# Building an antibody interface on an archaeal DUF86 protein

The target is a DUF86 domain-containing protein from Archaea.

Target sequence: MSERSISMYLADMLEAVDRICDYTSEMKYSSFSENDMVVDAVLRNLEVLGEAARYVPSETRNKYAEIPWTSLVGLRNIVIHHYHGVDLENIWQIARKDLPPLRKILKAALAEQE

Starting antibody, heavy chain (HC) and light chain (LC) variable domains: VH: QVQLVQSGAEVKKPGASVKVSCRASGYTLTRSLLHWVRQAPGQGLEWMGWSNIKRGLINYTQKFQGRVTLTTDTSINTAYMELSRLRPDDTAVYYCARLVILRGGTHVIDPWGQGTLVTVSS VL: QSVLTQPPSASGSPGQSVTISCTGTSNYVVYSEFISWYQHHPGKAPKLMIYEVSKRHSGVPDRFSGSKSGNTASLTVSGLQAEDEADYYCNSYGFTNREVFGGGTKLTVL

Structure prediction before any mutation:
């Protein structure tokens, strides 16, 4: 895996996180859960995030071990296989509480790779 | 063989600090994320947090924020965790443990150190 | 209190099977495909037994097995031996709390 390919996956991860954070930033949970378009957009970007994470090799994952690689890949798998059965309260908590700190970590990792 | 070997037991008074060492052999300490876990008497395992030694980053639970200091001596492949402002309820066995991410992308916590008993009493 | 719930004790006679449960919320069990089990003899380092729900770590006997169904992960110890008497902890992870341990189960061999 080339350094440019790794940077590409990290950038894809950051863009997906940015999009999820932006889509949900001015909402309450009740608004989120009733808005099929926003829900679908968030779930799609969780899939993109986990897919990009899945292609990052273990050496790079160990270098940035503060990134929750296994959680990101695991969530992508659930979104793909159980799309209509996902727990929207859990998805909302991921979007609003868990992903914003990851944004800073990914920015730092990407800057280091460039 | 990959191993983590910790410093010996310590007895401290409330308000003091303790510095626990964790020496790695069979791998380079700076290539892995290091967890700290403790077990108070009669209790289960309590995850304290992690250190990314290469990057000088730490992330400890709120309970330990501001009380934990990480230092490292890479020449002897050793990490040090210092817990300050000790209280009697900090009495526990403290473990260091390596996080490693395997080729399939899963992480494991292996190996663990043998533990360091820290007793805090007046 | 841990977000992963284990029974505080379990017991069995030599040669029997015992199953230890680990129950949690969807975030820690259902959505997590990476559940681990640790064996802890007092005074020694905890030892990785099972990872990724059902994979045995190197050197772990075949009589240790792991599984998951719904919100519950399970460790089964078959053909119980005296040396299996120990504390057993399940472990999962999440975004907020990177590592989460169950409360532990003391396994007694009768």
């Amino acid at each position: 895996m080339s350094e440019r390919s790794i940077s590409m996956y990290l950038a894809d991860m950051l863009e997906a996180v940015d999009r999820i954070c932006d889509y949900t930033s001015e909402m309450k949970y009740s608004s989120f859960s009733e808005n099929d378009m926003v829900v679908d957009a968030v779930l799609r970007n969780l899939e993109v995030l986990g897919e990009a994470a899945r292609y990052v090799p273990s050496e790079t994952r160990n270098k940035y071990a503060e990134i929750p690689w296994t959680s990101l890949v695991g969530l992508r798998n659930i979104v793909i296989h159980h799309y209509h059965g996902v727990d929207l309260e859990n998805i909302w908590q991921i979007a609003r509480k868990d992903l914003p700190p990851l944004r800073k970590i990914l920015k730092a990792a990407l800057a280091e790779q460039e | 063989q990959v191993q983590l070997v910790q410093s010996g037991a310590e007895v401290k008074k409330p308000g003091a600090s303790v510095k626990v060492s964790c020496r790695a052999s069979g791998y380079t300490l700076t290539r892995s994320l290091l967890h700290w876990v403790r077990q108070a008497p009669g209790q289960g395992l309590e995850w304290m947090g992690w250190s990314n030694i290469k990057r000088g980053l730490i992330n400890y639970t709120q309970k330990f924020q501001g009380r934990v200091t990480l230092t490292t001596d890479t020449s002897i492949n050793t990490a040090y965790m210092e817990l300050s402002r000790l209280r009697p309820d900090d009495t526990a066995v403290y473990y260091c443990a390596r996080l490693v991410i395997l080729r399939g992308g899963t992480h494991v916590i292996d190996p663990w150190g043998q533990g360091t008993l820290v007793t805090v009493s007046s | 209190q841990s977000v992963l719930t284990q029974p505080p004790s379990a017991s069995g006679s030599p040669g029997q099977s015992v199953t230890i449960s680990c129950t949690g919320t969807s975030n820690y069990v259902v959505y997590s495909e990476f559940i681990s089990w640790y064996q802890h003899h007092p005074g020694k380092a905890p030892k990785l037994m099972i990872y990724e729900v059902s994979k045995r770590h190197s050197g772990v006997p075949d009589r240790f097995s792991g599984s998951k169904s719904g919100n519950t992960a399970s460790l089964t110890v078959s053909g119980l031996q005296a040396e299996d008497e120990a504390d057993y902890y399940c472990n999962s992870y999440g975004f907020t709390n990177r590592e989460v341990f169950g409360g532990g189960t003391k396994l007694t061999v009768l």

All structures and binding effects described here are computed predictions, not laboratory measurements.

## HC L33 and H107, two loops of the heavy chain

Residues are numbered sequentially along each chain, and each candidate is built on the incumbent, the best design so far. The first candidate carries two swaps, L33F in CDR-H1 and H107R in CDR-H3. In the starting design, HC L33 rests against target A65, and HC H107 makes a hydrogen bond to target T70.

This candidate is expected to be a much weaker binder, so the starting design remains the incumbent. The model cannot place the variant on the target with confidence, which leaves no new contacts to read. Both new side chains are larger than the ones they replace, so crowding is a possible reason, but the pair cannot be separated.

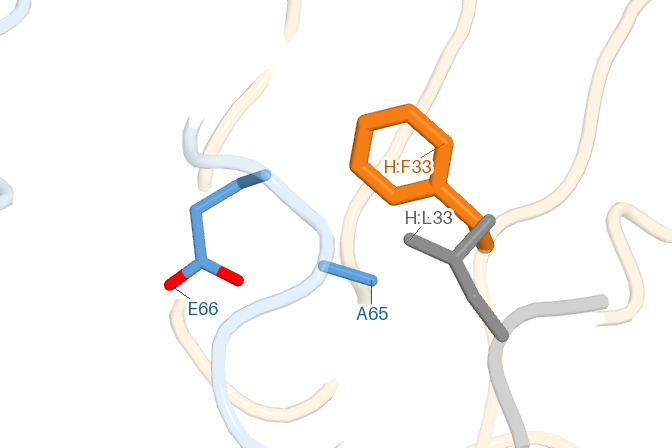
HC L33F, old side chain in gray and new one in orange, with target residues A65 and E66 in blue. Here and below, any dashes link polar atoms that lie close in one sampled model; the text goes by what most predictions agree on, which may be fewer bonds.

## The aromatic side chains of the light chain

The next candidate changes three LC aromatics: Y31F and F34I in CDR-L1, and Y93F in CDR-L3. LC Y31 packs against target I78, LC F34 against target T70, and LC Y93 against target T70 and S71.

Taken together, the swaps are predicted to be harmless: affinity stays about level, and the incumbent is kept. F31 still packs on target I78 and I34 still covers target T70, while F93 keeps only a light touch on target S71. Nearby, the backbone of LC G94 gains a hydrogen bond to target S71. The hydroxyl groups of Y31 and Y93 are probably not essential, since both are removed here at little predicted cost.

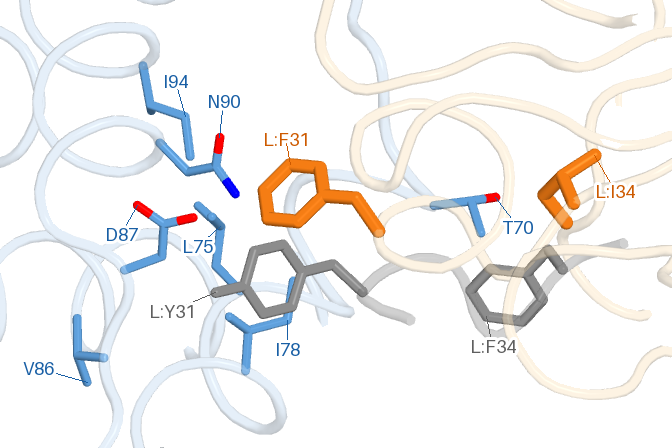
LC Y31F and F34I beside target residues T70, L75, I78, V86, D87, N90 and I94.

## HC I101 and its light-chain neighbors

Here HC I101V in CDR-H3 is combined with LC Y93V and F95W in CDR-L3. HC I101 is a central contact: it packs on target R61, N62 and W69, and its backbone hydrogen-bonds to target N62. LC Y93 covers target T70 and S71, and LC F95 lies against target P68, S71, L72, I94 and D98.

Predicted affinity decreases, and the incumbent stands. The variant's pose is too uncertain to compare contacts. Valine is slightly smaller than isoleucine, so HC 101 may fill its site less well, though three swaps at once leave the cause open.

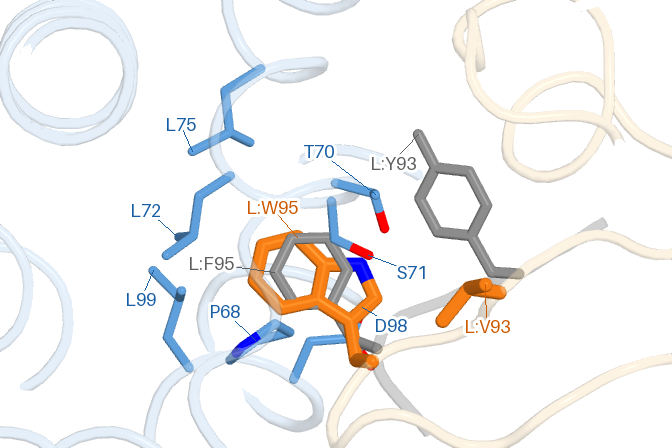
LC F95W and Y93V with target residues P68, T70, S71, L72, L75, D98 and L99.

The next candidate again has HC I101V and LC Y93V, now joined by LC E33D in CDR-L1. LC E33 makes only slight contact with target N77 in the incumbent; the other two residues have the roles described above.

This trio is predicted to be harmful, and by a large margin, so nothing is carried forward. Once more the model settles on no reliable placement. All three new side chains are smaller than the old ones, and lost reach is a reasonable guess, but no single swap can be blamed.

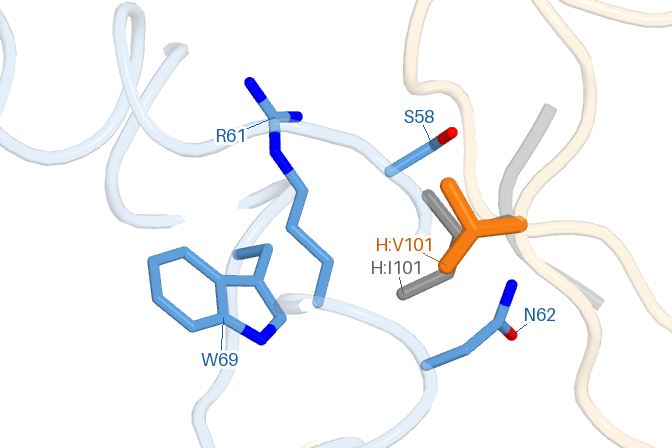
HC I101V with target residues S58, R61, N62 and W69.

## HC G105 and the edge at HC 31

One swap is made on its own here: HC G105D, in CDR-H3. The glycine has no side chain and only brushes target R61 and T70.

Predicted affinity falls sharply, and the incumbent keeps its glycine. The variant has no trustworthy pose. An acid near target R61 might look attractive on charge alone, so the likelier problem is size: there may be little room for a side chain here.

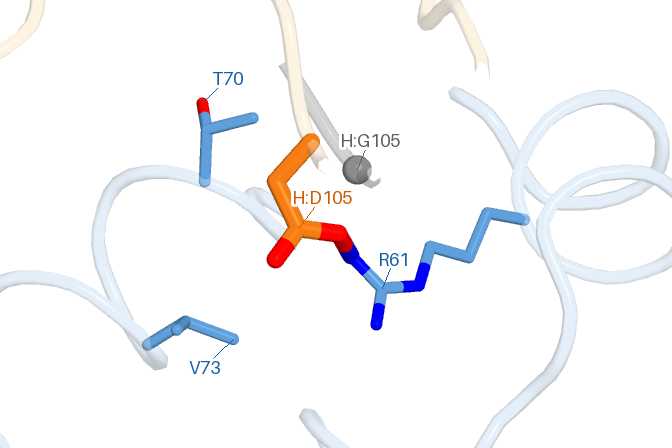
HC G105D with target residues R61, T70 and V73.

Another single swap follows, HC R31Y in CDR-H1. HC R31 sits at the edge of the interface, in slight contact with target N62.

This candidate is expected to be a stronger binder and becomes the incumbent, so Y31 is carried forward. The new tyrosine touches target N62 no more firmly than the arginine did. The gains are elsewhere: HC I101 now packs on target S58, LC E33 hydrogen-bonds to target N77, and LC N97 packs on target P68. The direct contacts do not explain the improvement. One possibility is relief from charge repulsion, since target N62 is flanked in sequence by the positively charged R61 and K63.

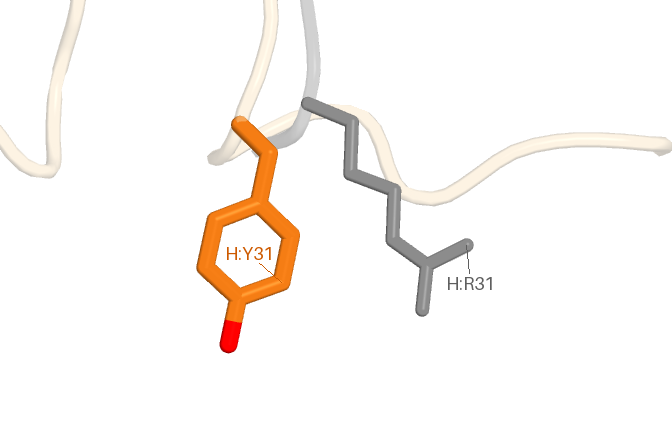
HC R31Y, with the old binder laid onto the new pose; no target residue is close enough to be drawn.

## HC 52 and 103, with LC 95

Three loops change together: HC N52Q in CDR-H2, HC R103E in CDR-H3 and LC F95W in CDR-L3. HC N52 hydrogen-bonds to target E66, HC R103 grazes target S58, and LC F95 packs on target S71, L72, L75, I94 and D98.

Predicted affinity increases, and all three swaps join the incumbent. HC Q52 gives up the hydrogen bond and only skims target K63 and E66. HC E103 gains both packing and a hydrogen bond with target S58. LC W95 keeps all the contacts of the phenylalanine and adds target P68 and L99. There are losses too, including the LC E33 hydrogen bond to target N77. Tryptophan's larger aromatic surface probably suits this largely greasy patch, although the trio does not isolate its effect.

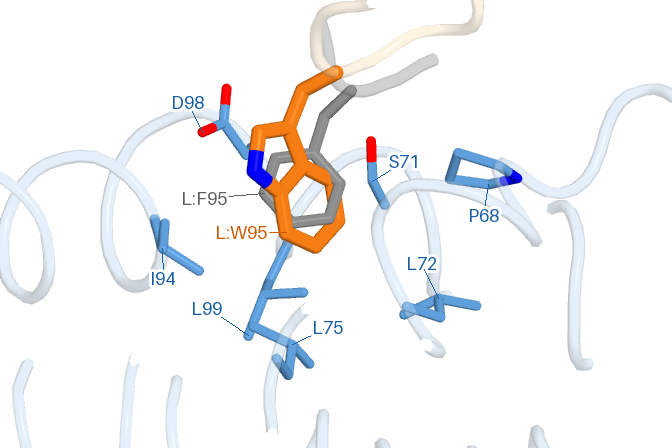
LC F95W with target residues P68, S71, L72, L75, I94, D98 and L99.

## The tip of CDR-H3 and its surroundings

HC L102E is tested alone. HC L102 lies beside the new E103 and makes slight contact with target S58 and R61.

The swap is predicted to be harmful, and L102 stays. E102 touches the same two target residues just as lightly, so the contacts do not explain the loss. Placing a second negative charge next to HC E103 may be part of it.

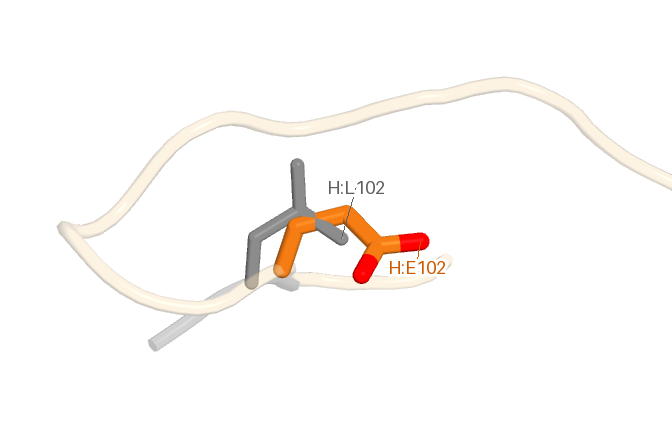
HC L102E; no target residue is close enough to be drawn.

The next candidate combines HC Y31Q in CDR-H1, W50R in CDR-H2 and V100N in CDR-H3. HC Y31 lightly touches target N62 and K63, HC W50 packs on target E66, and HC V100 makes slight contact with target N62.

The result is expected to be a far weaker binder, and the incumbent is unchanged. The model offers no dependable pose. Each swap replaces an aromatic or greasy side chain with a polar or charged one, which may cost useful nonpolar surface, but the three effects cannot be told apart.

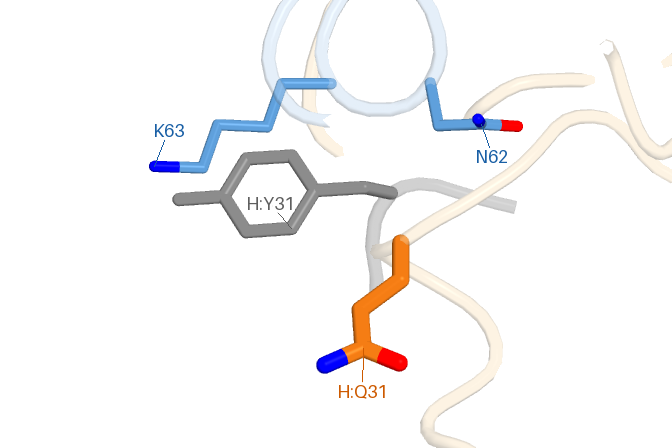
HC Y31Q, with the variant laid onto the earlier design's pose, near target residues N62 and K63.

Three more positions change at once: HC I101D and H107S in CDR-H3, and LC F34N in CDR-L1. HC I101 packs on target R61, N62, A65 and W69, and its backbone hydrogen-bonds to target N62. HC H107 both packs on and hydrogen-bonds to target T70, while LC F34 packs on target T70 and V73.

Predicted affinity drops by a wide margin, and none of the swaps is kept. Again there is no reliable placement to examine. All three new side chains are smaller and two replace greasy ones with polar ones, a poor match for contacts built on packing. Which swap matters most is unknown.

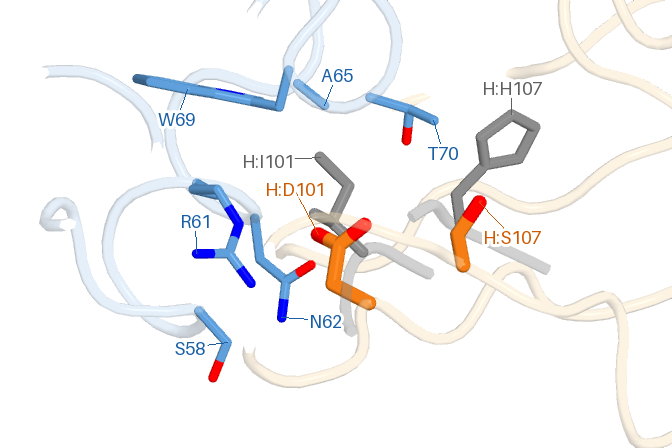
HC I101D and H107S with target residues S58, R61, N62, A65, W69 and T70.

## HC W50 in CDR-H2

HC W50Y is a single, milder swap of one aromatic for another. As before, HC W50 packs on target E66.

It is predicted to give a weaker binder, so the tryptophan stays. HC Y50 has no lasting contact with the target, probably because its side chain is smaller. Other contacts shift: the backbone of HC E103 gains a hydrogen bond to target R61, while the side chain of LC N97 loses one to the backbone of target A65.

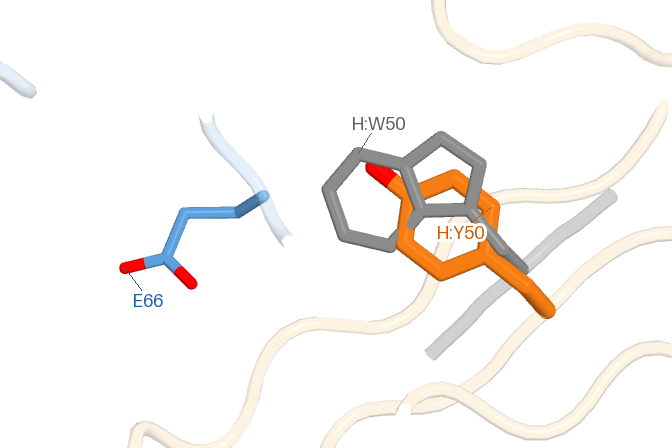
HC W50Y with target residue E66.

## CDR-H3 from 101 to 106

Two neighboring side chains are removed by HC I101G and L102G. HC I101 has the broad packing described above, and HC L102 slightly touches target S58 and R61.

The pair is predicted to be strongly harmful, and the incumbent holds. HC G101 keeps its backbone hydrogen bond to target N62 but loses all the packing. LC E33 gains a salt bridge with target R54 and a hydrogen bond to target N77, yet these do not make up the difference. Lost greasy surface is the likely reason, with the two positions' shares unresolved.

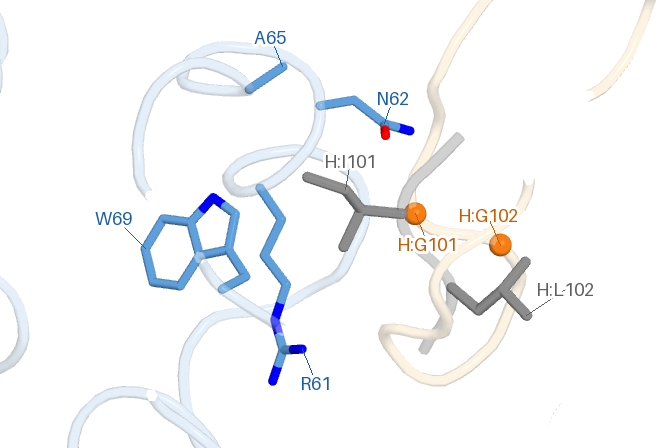
HC I101G and L102G with target residues R61, N62, A65 and W69.

Farther along the loop, the next candidate carries HC G105S and T106L. HC G105 lies lightly against target R61, W69, T70 and V73, and HC T106 against target T70.

Predicted affinity falls steeply, and both original residues stay. HC S105 now touches only target R61, L106 still brushes target T70, and LC Y31 loses a hydrogen bond to target D87. Even a small side chain at HC 105 may be too much, which would fit the result for aspartate, though T106L could also contribute.

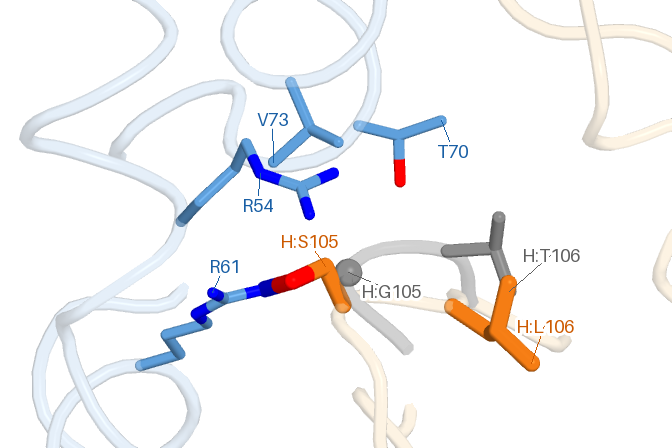
HC G105S and T106L with target residues R54, R61, T70 and V73.

## LC 32 and 93

Two LC swaps come next, S32I in CDR-L1 and Y93V in CDR-L3. LC S32 has no lasting contact with the target, whereas LC Y93 packs on target T70 and S71.

The pair is predicted to be helpful, and both swaps enter the incumbent. LC I32 still makes no steady contact, and V93 touches target T70 and S71 only lightly. Around them, HC I101 regains packing on target S58 and HC G105 a backbone hydrogen bond to target R61, while HC H107 trades its hydrogen bond with target T70 for packing on target W69. The contacts do not clearly explain the gain, and neither swap can claim it alone.

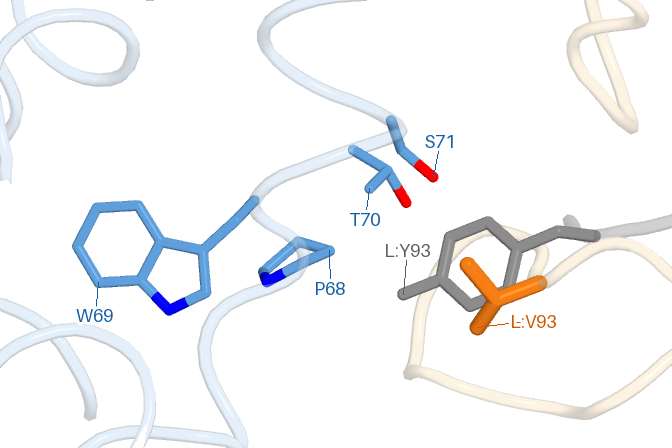
LC Y93V with target residues P68, W69, T70 and S71.

## HC R55 and LC G94

This candidate pairs HC R55F in CDR-H2 with LC G94S in CDR-L3. HC R55 packs on target Y64, hydrogen-bonds to the backbone of target K63, and forms salt bridges with target E66 and E112. LC G94 only skims target S71.

It is expected to be a far weaker binder, and the incumbent is retained. HC F55 still packs on target Y64 and E66 but has no charge to offer the two acids. HC K54 picks up a salt bridge with target E112, and the backbone of LC S94 hydrogen-bonds to target S71. Losing the arginine's positive charge is the likely reason, though G94S is not ruled out.

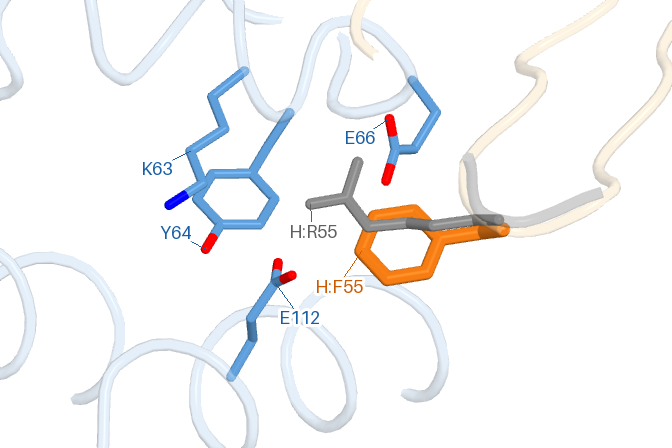
HC R55F with target residues K63, Y64, E66 and E112.

## The whole interface

The overall best design carries R31Y, N52Q and R103E in HC, and S32I, Y93V and F95W in LC. It is predicted to bind far more strongly than the starting antibody, in a confidently modelled pose.

Final antibody, HC and LC: VH: QVQLVQSGAEVKKPGASVKVSCRASGYTLTYSLLHWVRQAPGQGLEWMGWSQIKRGLINYTQKFQGRVTLTTDTSINTAYMELSRLRPDDTAVYYCARLVILEGGTHVIDPWGQGTLVTVSS VL: QSVLTQPPSASGSPGQSVTISCTGTSNYVVYIEFISWYQHHPGKAPKLMIYEVSKRHSGVPDRFSGSKSGNTASLTVSGLQAEDEADYYCNSVGWTNREVFGGGTKLTVL

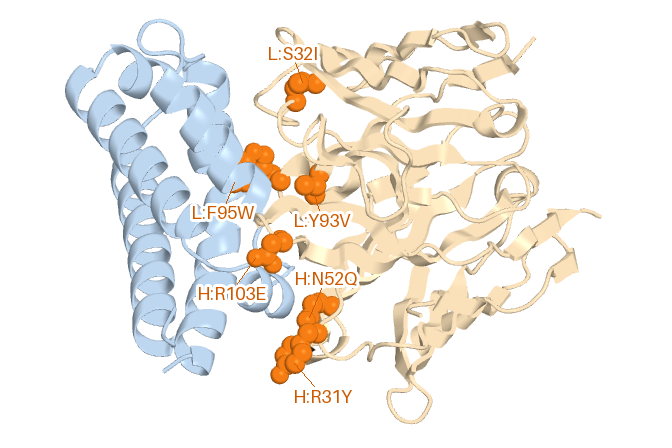
The whole final complex, target in pale blue and binder in pale orange, with the side chains that differ from the start shown as orange spheres.

## What this target wants from a binder

The predictions favor a binder that combines greasy packing with one well-placed positive charge. That charge is HC R55, which faces target E66 and E112; an aromatic there keeps some packing but loses the salt bridges.

At HC 101, they favor isoleucine against target R61, N62 and A65. Every candidate with valine, aspartate or glycine there scores worse, though always alongside other swaps. HC 105 is best left as glycine: aspartate fails alone, and serine fails in a pair. HC 50 favors tryptophan over tyrosine, even though W50 is not among the main contacts of the final model. HC 102 favors leucine over glutamate, and HC 31 favors tyrosine over arginine.

On LC, a large aromatic at 95 suits the patch formed by target P68, L72, L75, I94 and L99. LC 31 and 34 appear to need greasy surface more than an exact side chain, since phenylalanine and isoleucine are tolerated there; asparagine at 34 appears only in a failing trio. LC 93 depends on its surroundings, with valine present in both weaker and stronger candidates. LC Y28 makes broad contacts in the final model, but no swap tests it.

The main things to avoid are added bulk at HC 105, lost packing at HC 101 and lost positive charge at HC 55.